The site on this target, a PKD domain-containing protein from Tetrasphaera jenkinsii, poses a mixed chemical problem. Prolines, leucines and tyrosines offer surface to bury, but they lie among positively charged side chains and backbone groups that need polar partners once water is displaced.

Target sequence: MAMITDAFHKTPLAAPQLTMQPPGGKTLVTLPNFFQVSWPDRGVLPGELDTLSAADWFGMNITLKPELNSITYSFGDGSTVGPTLNLGGPYPSGDITKTFDEAGEFQVSADAVYTGWVSIDGSEWIEIPGTVAIAGTPERVSVKTARNSLYLS

Starting minibinder, 91 residues: MEIDVIVMMGGGNAQVQFFSDDEADAAEFKADDVGKEVIIEVDDVTITIEKTENGLEITLIDKNGNEVTIIAKEVGDDYQFFEVKVRFPDN

Folding the sequences together gives this model.
């Protein structure tokens, strides 16, 4: 199990990609911004099977299955949302939102925590002890003060 | 001068943001706001935003009366966004 745990920790697990709406890295104080996690075209994705080389494992077929344990959203002003399995969604109905209280420059990010499962030569899935934290790339958000805040229904 | 216009639309709802070098403002409309109109001002540009059935009609008029109209149309029911940079002469 220690060798399996080490292999899981070395797995190139996919880092979450965070997007904000409105796009373009700028927004206004008092407007809700909508956040969504997506997964890149690289790395081992949540639920994706990763079969290790049998030559490195004494002829055994070792298959790893990473599982998303949580996402934590950080908004750069000290606030967070999570741990959660909610990947957010687009304007107007997405669940992961942030309204900034002050103008400024903020870094927003989403960080993933993975757990994992292993199958040895087609065995039942065995839980790998521990977790792996994978940081997403921060994105910069420029927040400006509106001259007039308009709330229409 | 330049006004950066960012529009988001989804499910019949719409939000638009306006940025100049010095100022910013925004308007938001729900699906049942069709026909409603908002007027804002950014850096002496008067901006009229009307909610249409499938989006927004946005008219920008600078202090000299130069006018630009943007028609934003939602295609399908999925989320959409776009950015338009509107430039006015400096006199």
């Amino acid at each position: 199990m220690a060798m399996i745990t080490d292999a899981f920790h070395k797995t190139p697990l996919a880092a979450p990609q965070l997007t904000m709406q409105p796009p373009g890295g700028k927004t206004l104080v008092t407007l809700p911004n909508f956040f969504q996690v997506s997964w890149p075209d690289r790395g081992v994705l949540p639920g994706e099977l990763d079969t290790l080389s049998a030559a490195d494992w004494f002829g055994m077929n070792i298959t790893l299955k990473p599982e998303l344990n949580s996402i934590t959203y950080s908004f750069g002003d000290g606030s967070t949302v999570g741990p959660t399995l909610n990947l957010g969604g687009p304007y107007p109905s997405g669940d992961i939102t942030k309204t900034f209280d002050e103008a400024g420059e903020f870094q927003v990010s989403a960080d993933a925590v993975y757990t994992g499962w292993v199958s040895i030569d087609g065995s039942e899935w065995i839980e790998i002890p521990g977790t792996v934290a994978i940081a997403g790339t921060p994105e910069r958000v420029s927040v400006k003060t509106a001259r007039n805040s308009l709330y229409l229904s | 001068m330049e006004i950066d216009v960012i529009v988001m639309m989804g499910g019949g709802n719409a939000q638009v943001q306006f940025f100049s070098d010095d100022e910013a403002d925004a308007a938001e409309f729900k699906a049942d706001d069709v026909g409603k109109e908002v007027i804002i001002e950014v850096d002496d540009v008067t901006i009229t935003i009307e909610k249409t059935e499938n989006g927004l009609e946005i008219t920008l008029i600078d202090k000299n009366g130069n006018e630009v109209t943007i028609i934003a149309k939602e295609v399908g029911d999925d989320y959409q966004f776009f950015e338009v940079k509107v430039r006015f002469p400096d006199n």

Every structure and binding effect described here is a computed prediction, not a measurement.

At the start, the binder's first two strands meet target Pro22, Leu31 and Tyr91, while its third makes a backbone hydrogen bond with Arg147. Binder Asp4 and Glu23 form salt bridges with target Lys26 and Arg147, respectively. Each candidate is made from the best design so far, which I call the incumbent.

## Candidate 1: G10L and F19R

Carrying G10L and F19R, the binder forms a weaker predicted interaction than the starting design does. Binder Phe19, on strand 2, lies against target Lys26, Thr27, Leu28 and Lys144, so arginine would put a positive charge near two lysines. Binder Gly10, on strand 1, only grazes target Tyr91 and Pro92, and leucine may not fit there. No reliable pose emerges to check either idea, and both mutations are dropped.

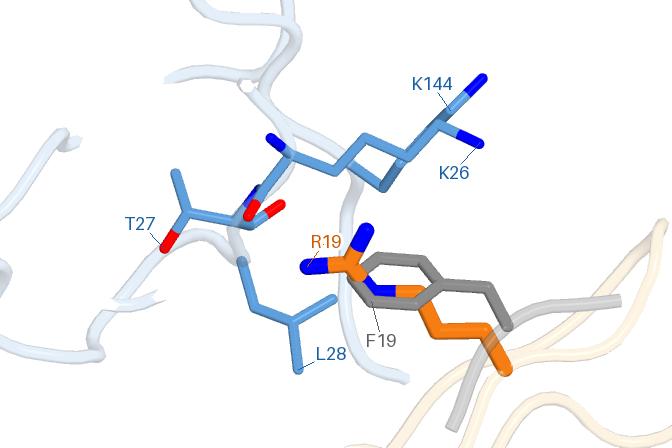
F19R beside target Lys26, Thr27, Leu28 and Lys144, with the old side chain gray, the new one orange and target residues blue. In every panel, a dashed line is a polar contact in that particular model; some don't hold up in repeat predictions, and the text doesn't count them.

## Candidate 2: A14G and D25L

A14G and D25L within the binding region are predicted to disfavor binding. In the incumbent, the backbone of Ala14 on strand 2 hydrogen bonds to target Tyr91, and Asp25 on strand 3 bonds to the backbone of target Asn148. Glycine could loosen the strand, and a leucine side chain cannot hydrogen bond. Both are inferences, since the variant's placement is uncertain. The starting design stays.

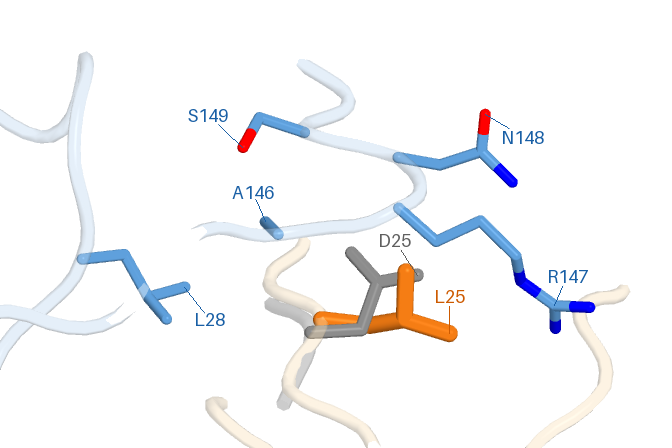
D25L with target Leu28 and Ala146 through Ser149.

## Candidate 3: M8F and D25S

The M8F and D25S variant probably binds worse, going by the prediction. Binder Met8, on strand 1, fits among target Gln21, Pro22 and Tyr91, where a rigid ring may adapt less well than a flexible chain. Serine at binder position 25 gives up charge and reach. With no dependable model of the complex, I cannot check either explanation, and neither mutation is kept.

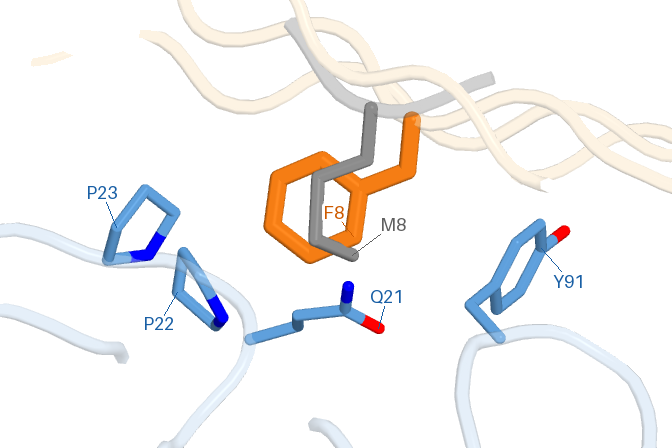
M8F among target Gln21, Pro22, Pro23 and Tyr91.

## Candidate 4: A24S and F81Y

The sequence containing A24S and F81Y is computed to bind more tightly and becomes the incumbent. Each mutation adds a hydroxyl while preserving the old contacts. Binder Ser24, on strand 3, still touches target Leu28 and pairs backbone to backbone with Arg147, and binder Tyr81, on strand 8, still rests on target Pro23. Elsewhere, binder Gln17 gains target Leu28, while binder Phe29 leaves target Leu152. These small shifts do not clearly explain the gain.

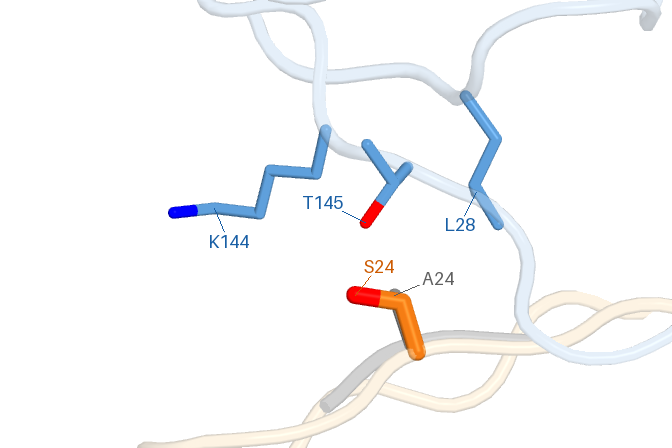
A24S near target Leu28, Lys144 and Thr145.

## Candidate 5: A14G, E37R and Y81K

My guess from the prediction is that A14G, E37R and Y81K together weaken binding. Binder Gly14 loses the backbone hydrogen bond to target Tyr91, as does its neighbor Gln15, which is consistent with a looser strand. Binder Lys81 still reaches target Pro23 but has no aromatic face to lay against it. On strand 4, binder Glu37 only brushes target Leu152, and its arginine replacement finds no lasting partner. The incumbent holds.

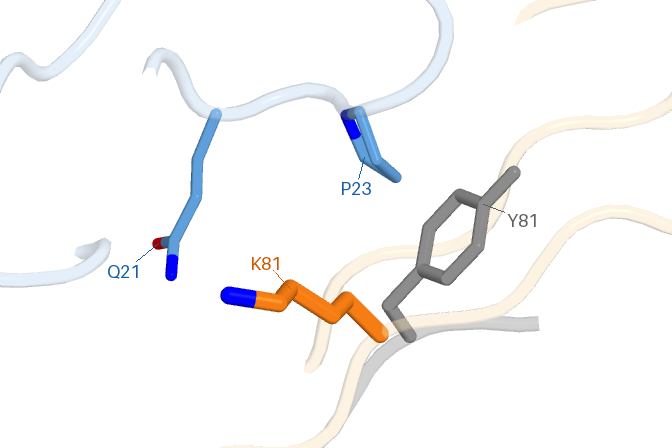
Y81K beside target Gln21 and Pro23.

## Candidate 6: S24V and V38I

In terms of predicted binding, S24V with V38I is a step backward. The incumbent's Ser24 sits against target Leu28, right where the two backbones meet, and its Val38, on strand 4, contacts target Tyr151. Alanine and serine both fit at position 24, so a branched valine may crowd it, though the larger isoleucine could also be responsible. The variant cannot be placed with confidence and is discarded.

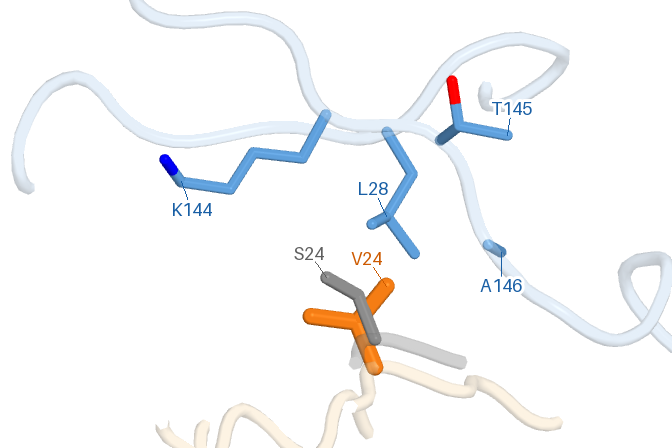
S24V with target Leu28, Lys144, Thr145 and Ala146.

## Candidate 7: M8R, N13Y and Y81E

Carrying M8R, N13Y and Y81E, the binder forms a far weaker predicted interaction than the incumbent does. Binder Met8 and Tyr81 cover target Pro22 and Pro23, while Asn13, on the binder's second strand, lies against target Tyr91 and Pro92. Bringing two charges onto this largely nonpolar surface plausibly costs hydration without supplying salt bridges. There is no trustworthy pose to confirm that, and nothing carries forward.

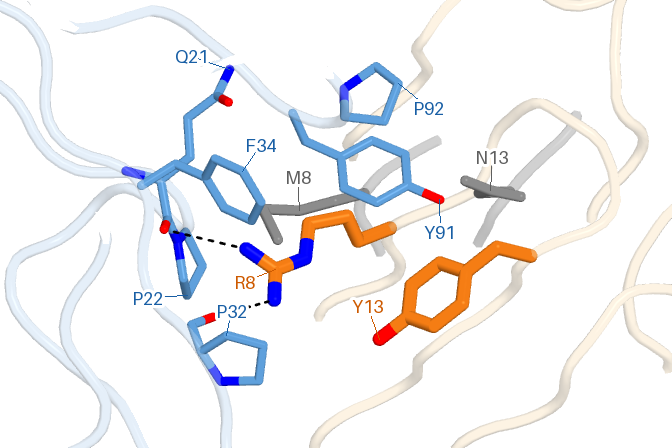
M8R and N13Y with target Gln21, Pro22, Pro32, Phe34, Tyr91 and Pro92.

## Candidate 8: G11Q and I40L

G11Q and I40L are predicted to favor binding, and both join the incumbent. Neither original residue has a consistent partner on the target. Binder Gln11 now reaches from a loop to lie against target Pro92 and hydrogen bond to Ser93, while binder Leu40, on strand 4, skims target Ser149 and Leu150. Binder Asp25 also shifts from target Asn148 toward Arg147. The new loop contact is a tempting explanation, but it is never tested alone.

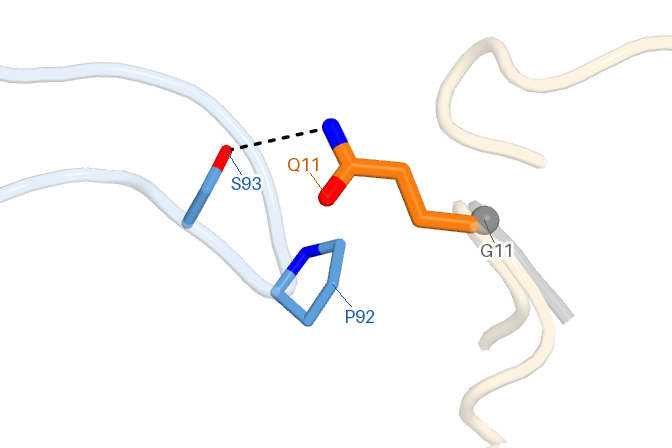
G11Q beside target Pro92 and Ser93.

## Candidate 9: N13Y and A14P

The N13Y and A14P variant is expected to bind far worse. Binder Tyr13 keeps the contacts with target Tyr91 and Pro92 and adds a backbone hydrogen bond to Tyr91. However, binder positions 14 and 15 both lose their backbone bonds to that residue, and Gln15 also comes off target Leu31. Proline lacks an amide hydrogen and fits poorly in strands, which makes it my main suspect. New contacts elsewhere apparently do not compensate, and the incumbent stays.

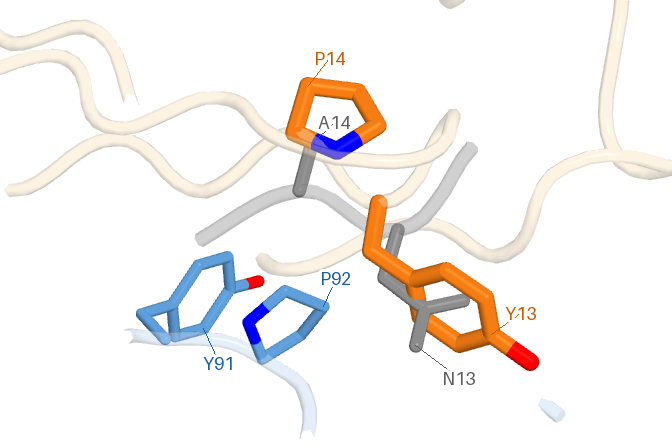
N13Y and A14P next to target Tyr91 and Pro92.

## Candidate 10: I6T and D25Y

The sequence containing I6T and D25Y is modelled as binding more loosely. Binder Asp25 touches target Arg147 and hydrogen bonds to Ser149. Tyrosine bonds to Arg147 instead, but removes a negative charge beside it, and binder Ser24 and Ala26 slip off target Leu28. On strand 1, threonine loses the light contact of binder Ile6 with target Pro22 and Lys26. Either change could matter, and both are dropped.

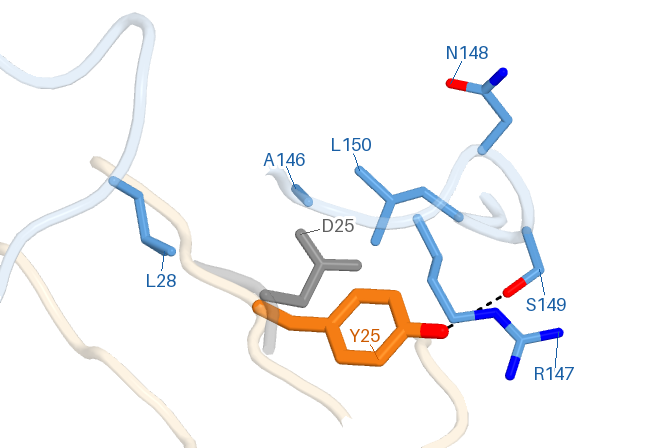
D25Y with target Leu28 and Ala146 through Leu150.

## Candidate 11: F19L and Y79F

My reading of the prediction is that F19L and Y79F strengthen binding, so both are kept. Binder Leu19 retains target Lys26 and Leu28 but releases Lys144, which now hydrogen bonds to the backbone of binder Ser20. Binder Phe79, in a loop, keeps target Gln21 and Tyr91 and trades Pro90 for Pro23. Binder Ile6 and Gln17 gain contacts with target Lys26, although others vanish, including the bond from binder Gln11 to target Ser93. Slightly smaller nonpolar side chains may let the sheet settle better.

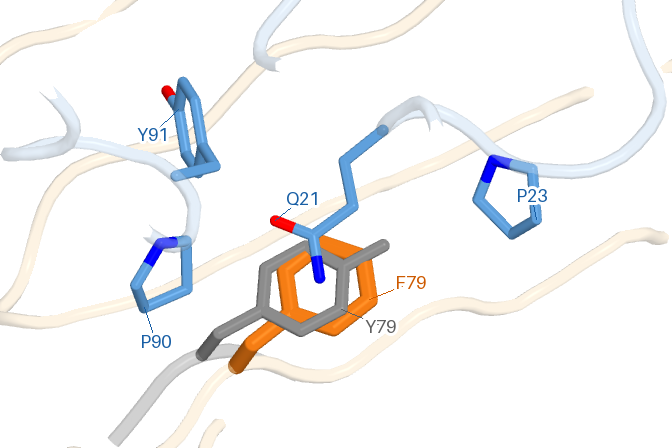
Y79F among target Gln21, Pro23, Pro90 and Tyr91.

## Candidate 12: G10A, N13R and D25I

For computed binding, G10A, N13R and D25I amount to a step backward, and the incumbent remains. Binder Ala10 now contacts target Tyr91, and binder Arg13 preserves the packing on target Tyr91 and Pro92. The visible loss is at binder position 25, where isoleucine gives up target Arg147 and the hydrogen bond to Ser149. The salt bridge from binder Glu41 to target Arg147 also disappears. I suspect this polar network, though the three mutations are not separated.

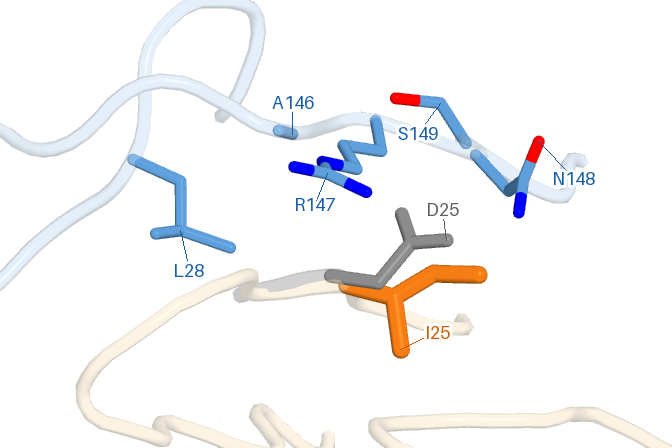
D25I near target Leu28, Arg147, Asn148 and Ser149.

## Candidate 13: D4E and E37K

Carrying D4E and E37K, the binder forms a predicted interaction that about matches the incumbent's. On strand 1, binder Glu4 keeps the salt bridge to target Lys26, suggesting that either acid can serve. Binder position 37 stays peripheral, grazing target Tyr151 instead of Leu152. Target Lys26 loses its packing with binder Leu19 but also escapes the nearby positive charge of binder Lys85, changes that may offset each other. Neither mutation is adopted.

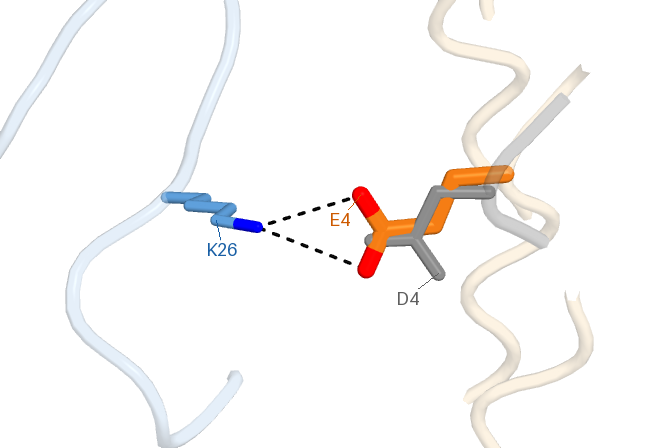
D4E beside target Lys26.

## Candidate 14: Q15D, E23D and V38A

Q15D, E23D and V38A within the binding region are predicted to disfavor binding strongly. Binder Gln15, on strand 2, lies against target Leu31 and Tyr91 and hydrogen bonds to the backbone of Pro32. Aspartate is shorter, charged and lacks a side-chain donor. The other mutations shorten binder Glu23, the loop residue paired with target Arg147, and trim binder Val38, which contacts target Leu150 and Tyr151. All three could lose reach, but no credible pose shows this. The incumbent is unchanged.

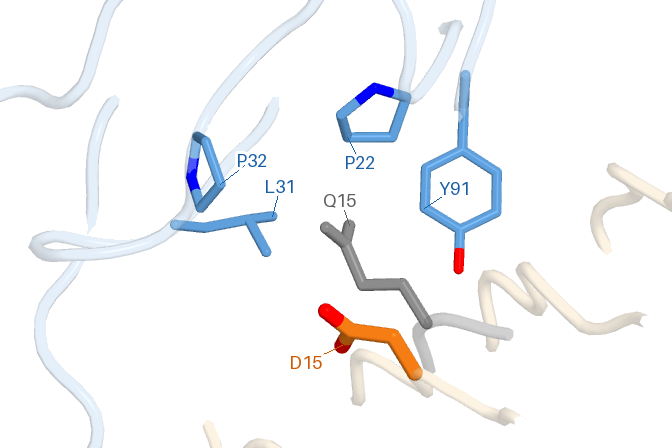
Q15D among target Pro22, Leu31, Pro32 and Tyr91.

## Candidate 15: S20A, D21E and K73P

The S20A, D21E and K73P variant probably binds better, according to the prediction, and becomes the incumbent. In a binder loop, Ala20 loses the backbone hydrogen bond to target Lys144, and Glu21 loses a faint contact with it. Binder position 73, on strand 7, has no stable target contact before or after. Binder Asp25 does gain a hydrogen bond to the backbone of target Ser149, but the mutated residues' own contacts do not explain the improvement.

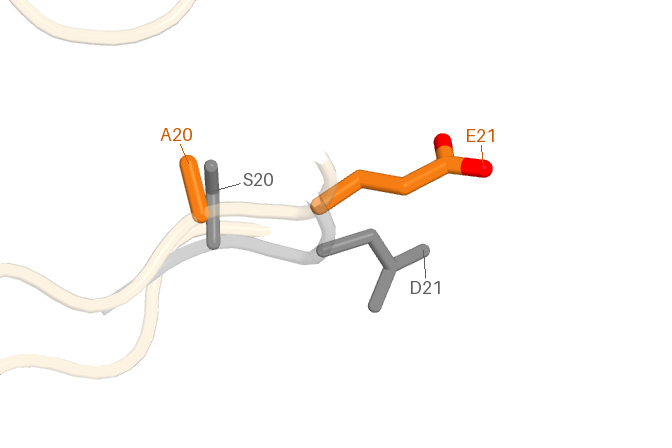
S20A and D21E, with no target residue close enough to draw.

## What this target wants

Candidate 15 is the best design overall, with far better predicted binding than the start. It carries G11Q, F19L, S20A, D21E, A24S, I40L, K73P, Y79F and F81Y.

Final sequence: MEIDVIVMMGQGNAQVQFLAEDESDAAEFKADDVGKEVILEVDDVTITIEKTENGLEITLIDKNGNEVTIIAPEVGDDFQYFEVKVRFPDN

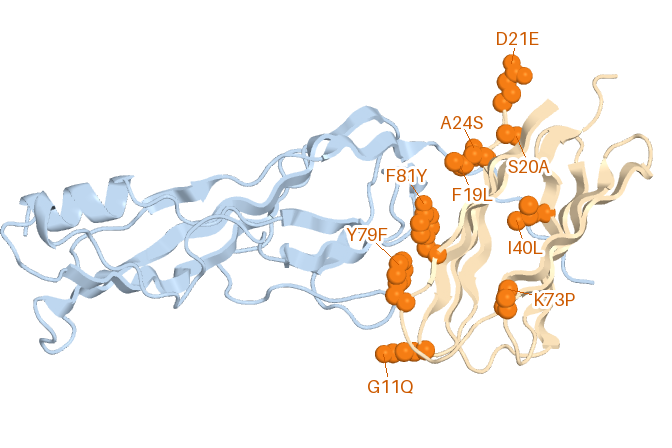
The final complex, with the target pale blue, the binder pale orange and side chains that differ from the start as orange spheres.

Because every candidate combines mutations, preferences at single positions are inferences. Over target Gln21 to Pro23 and Tyr91, the predictions favor uncharged packing from binder Met8 and aromatic rings at 79 and 81. Around target Leu31, Tyr91 and Pro92, they favor binder Gln11 and an undisturbed strand of Asn13, Ala14 and Gln15. Near target Lys26 and Leu28, they favor an acid at binder position 4, a nonpolar residue such as leucine at 19 and a small one at 24. Along target Arg147 to Ser149, they favor backbone hydrogen bonds supported by binder Glu23, Asp25 and Glu41.

On the binder, the predictions argue against glycine or proline at 14, charge at 8, 15, 19 or 81, extra bulk at 10, 13 or 24, and replacing Asp25 with a neutral residue.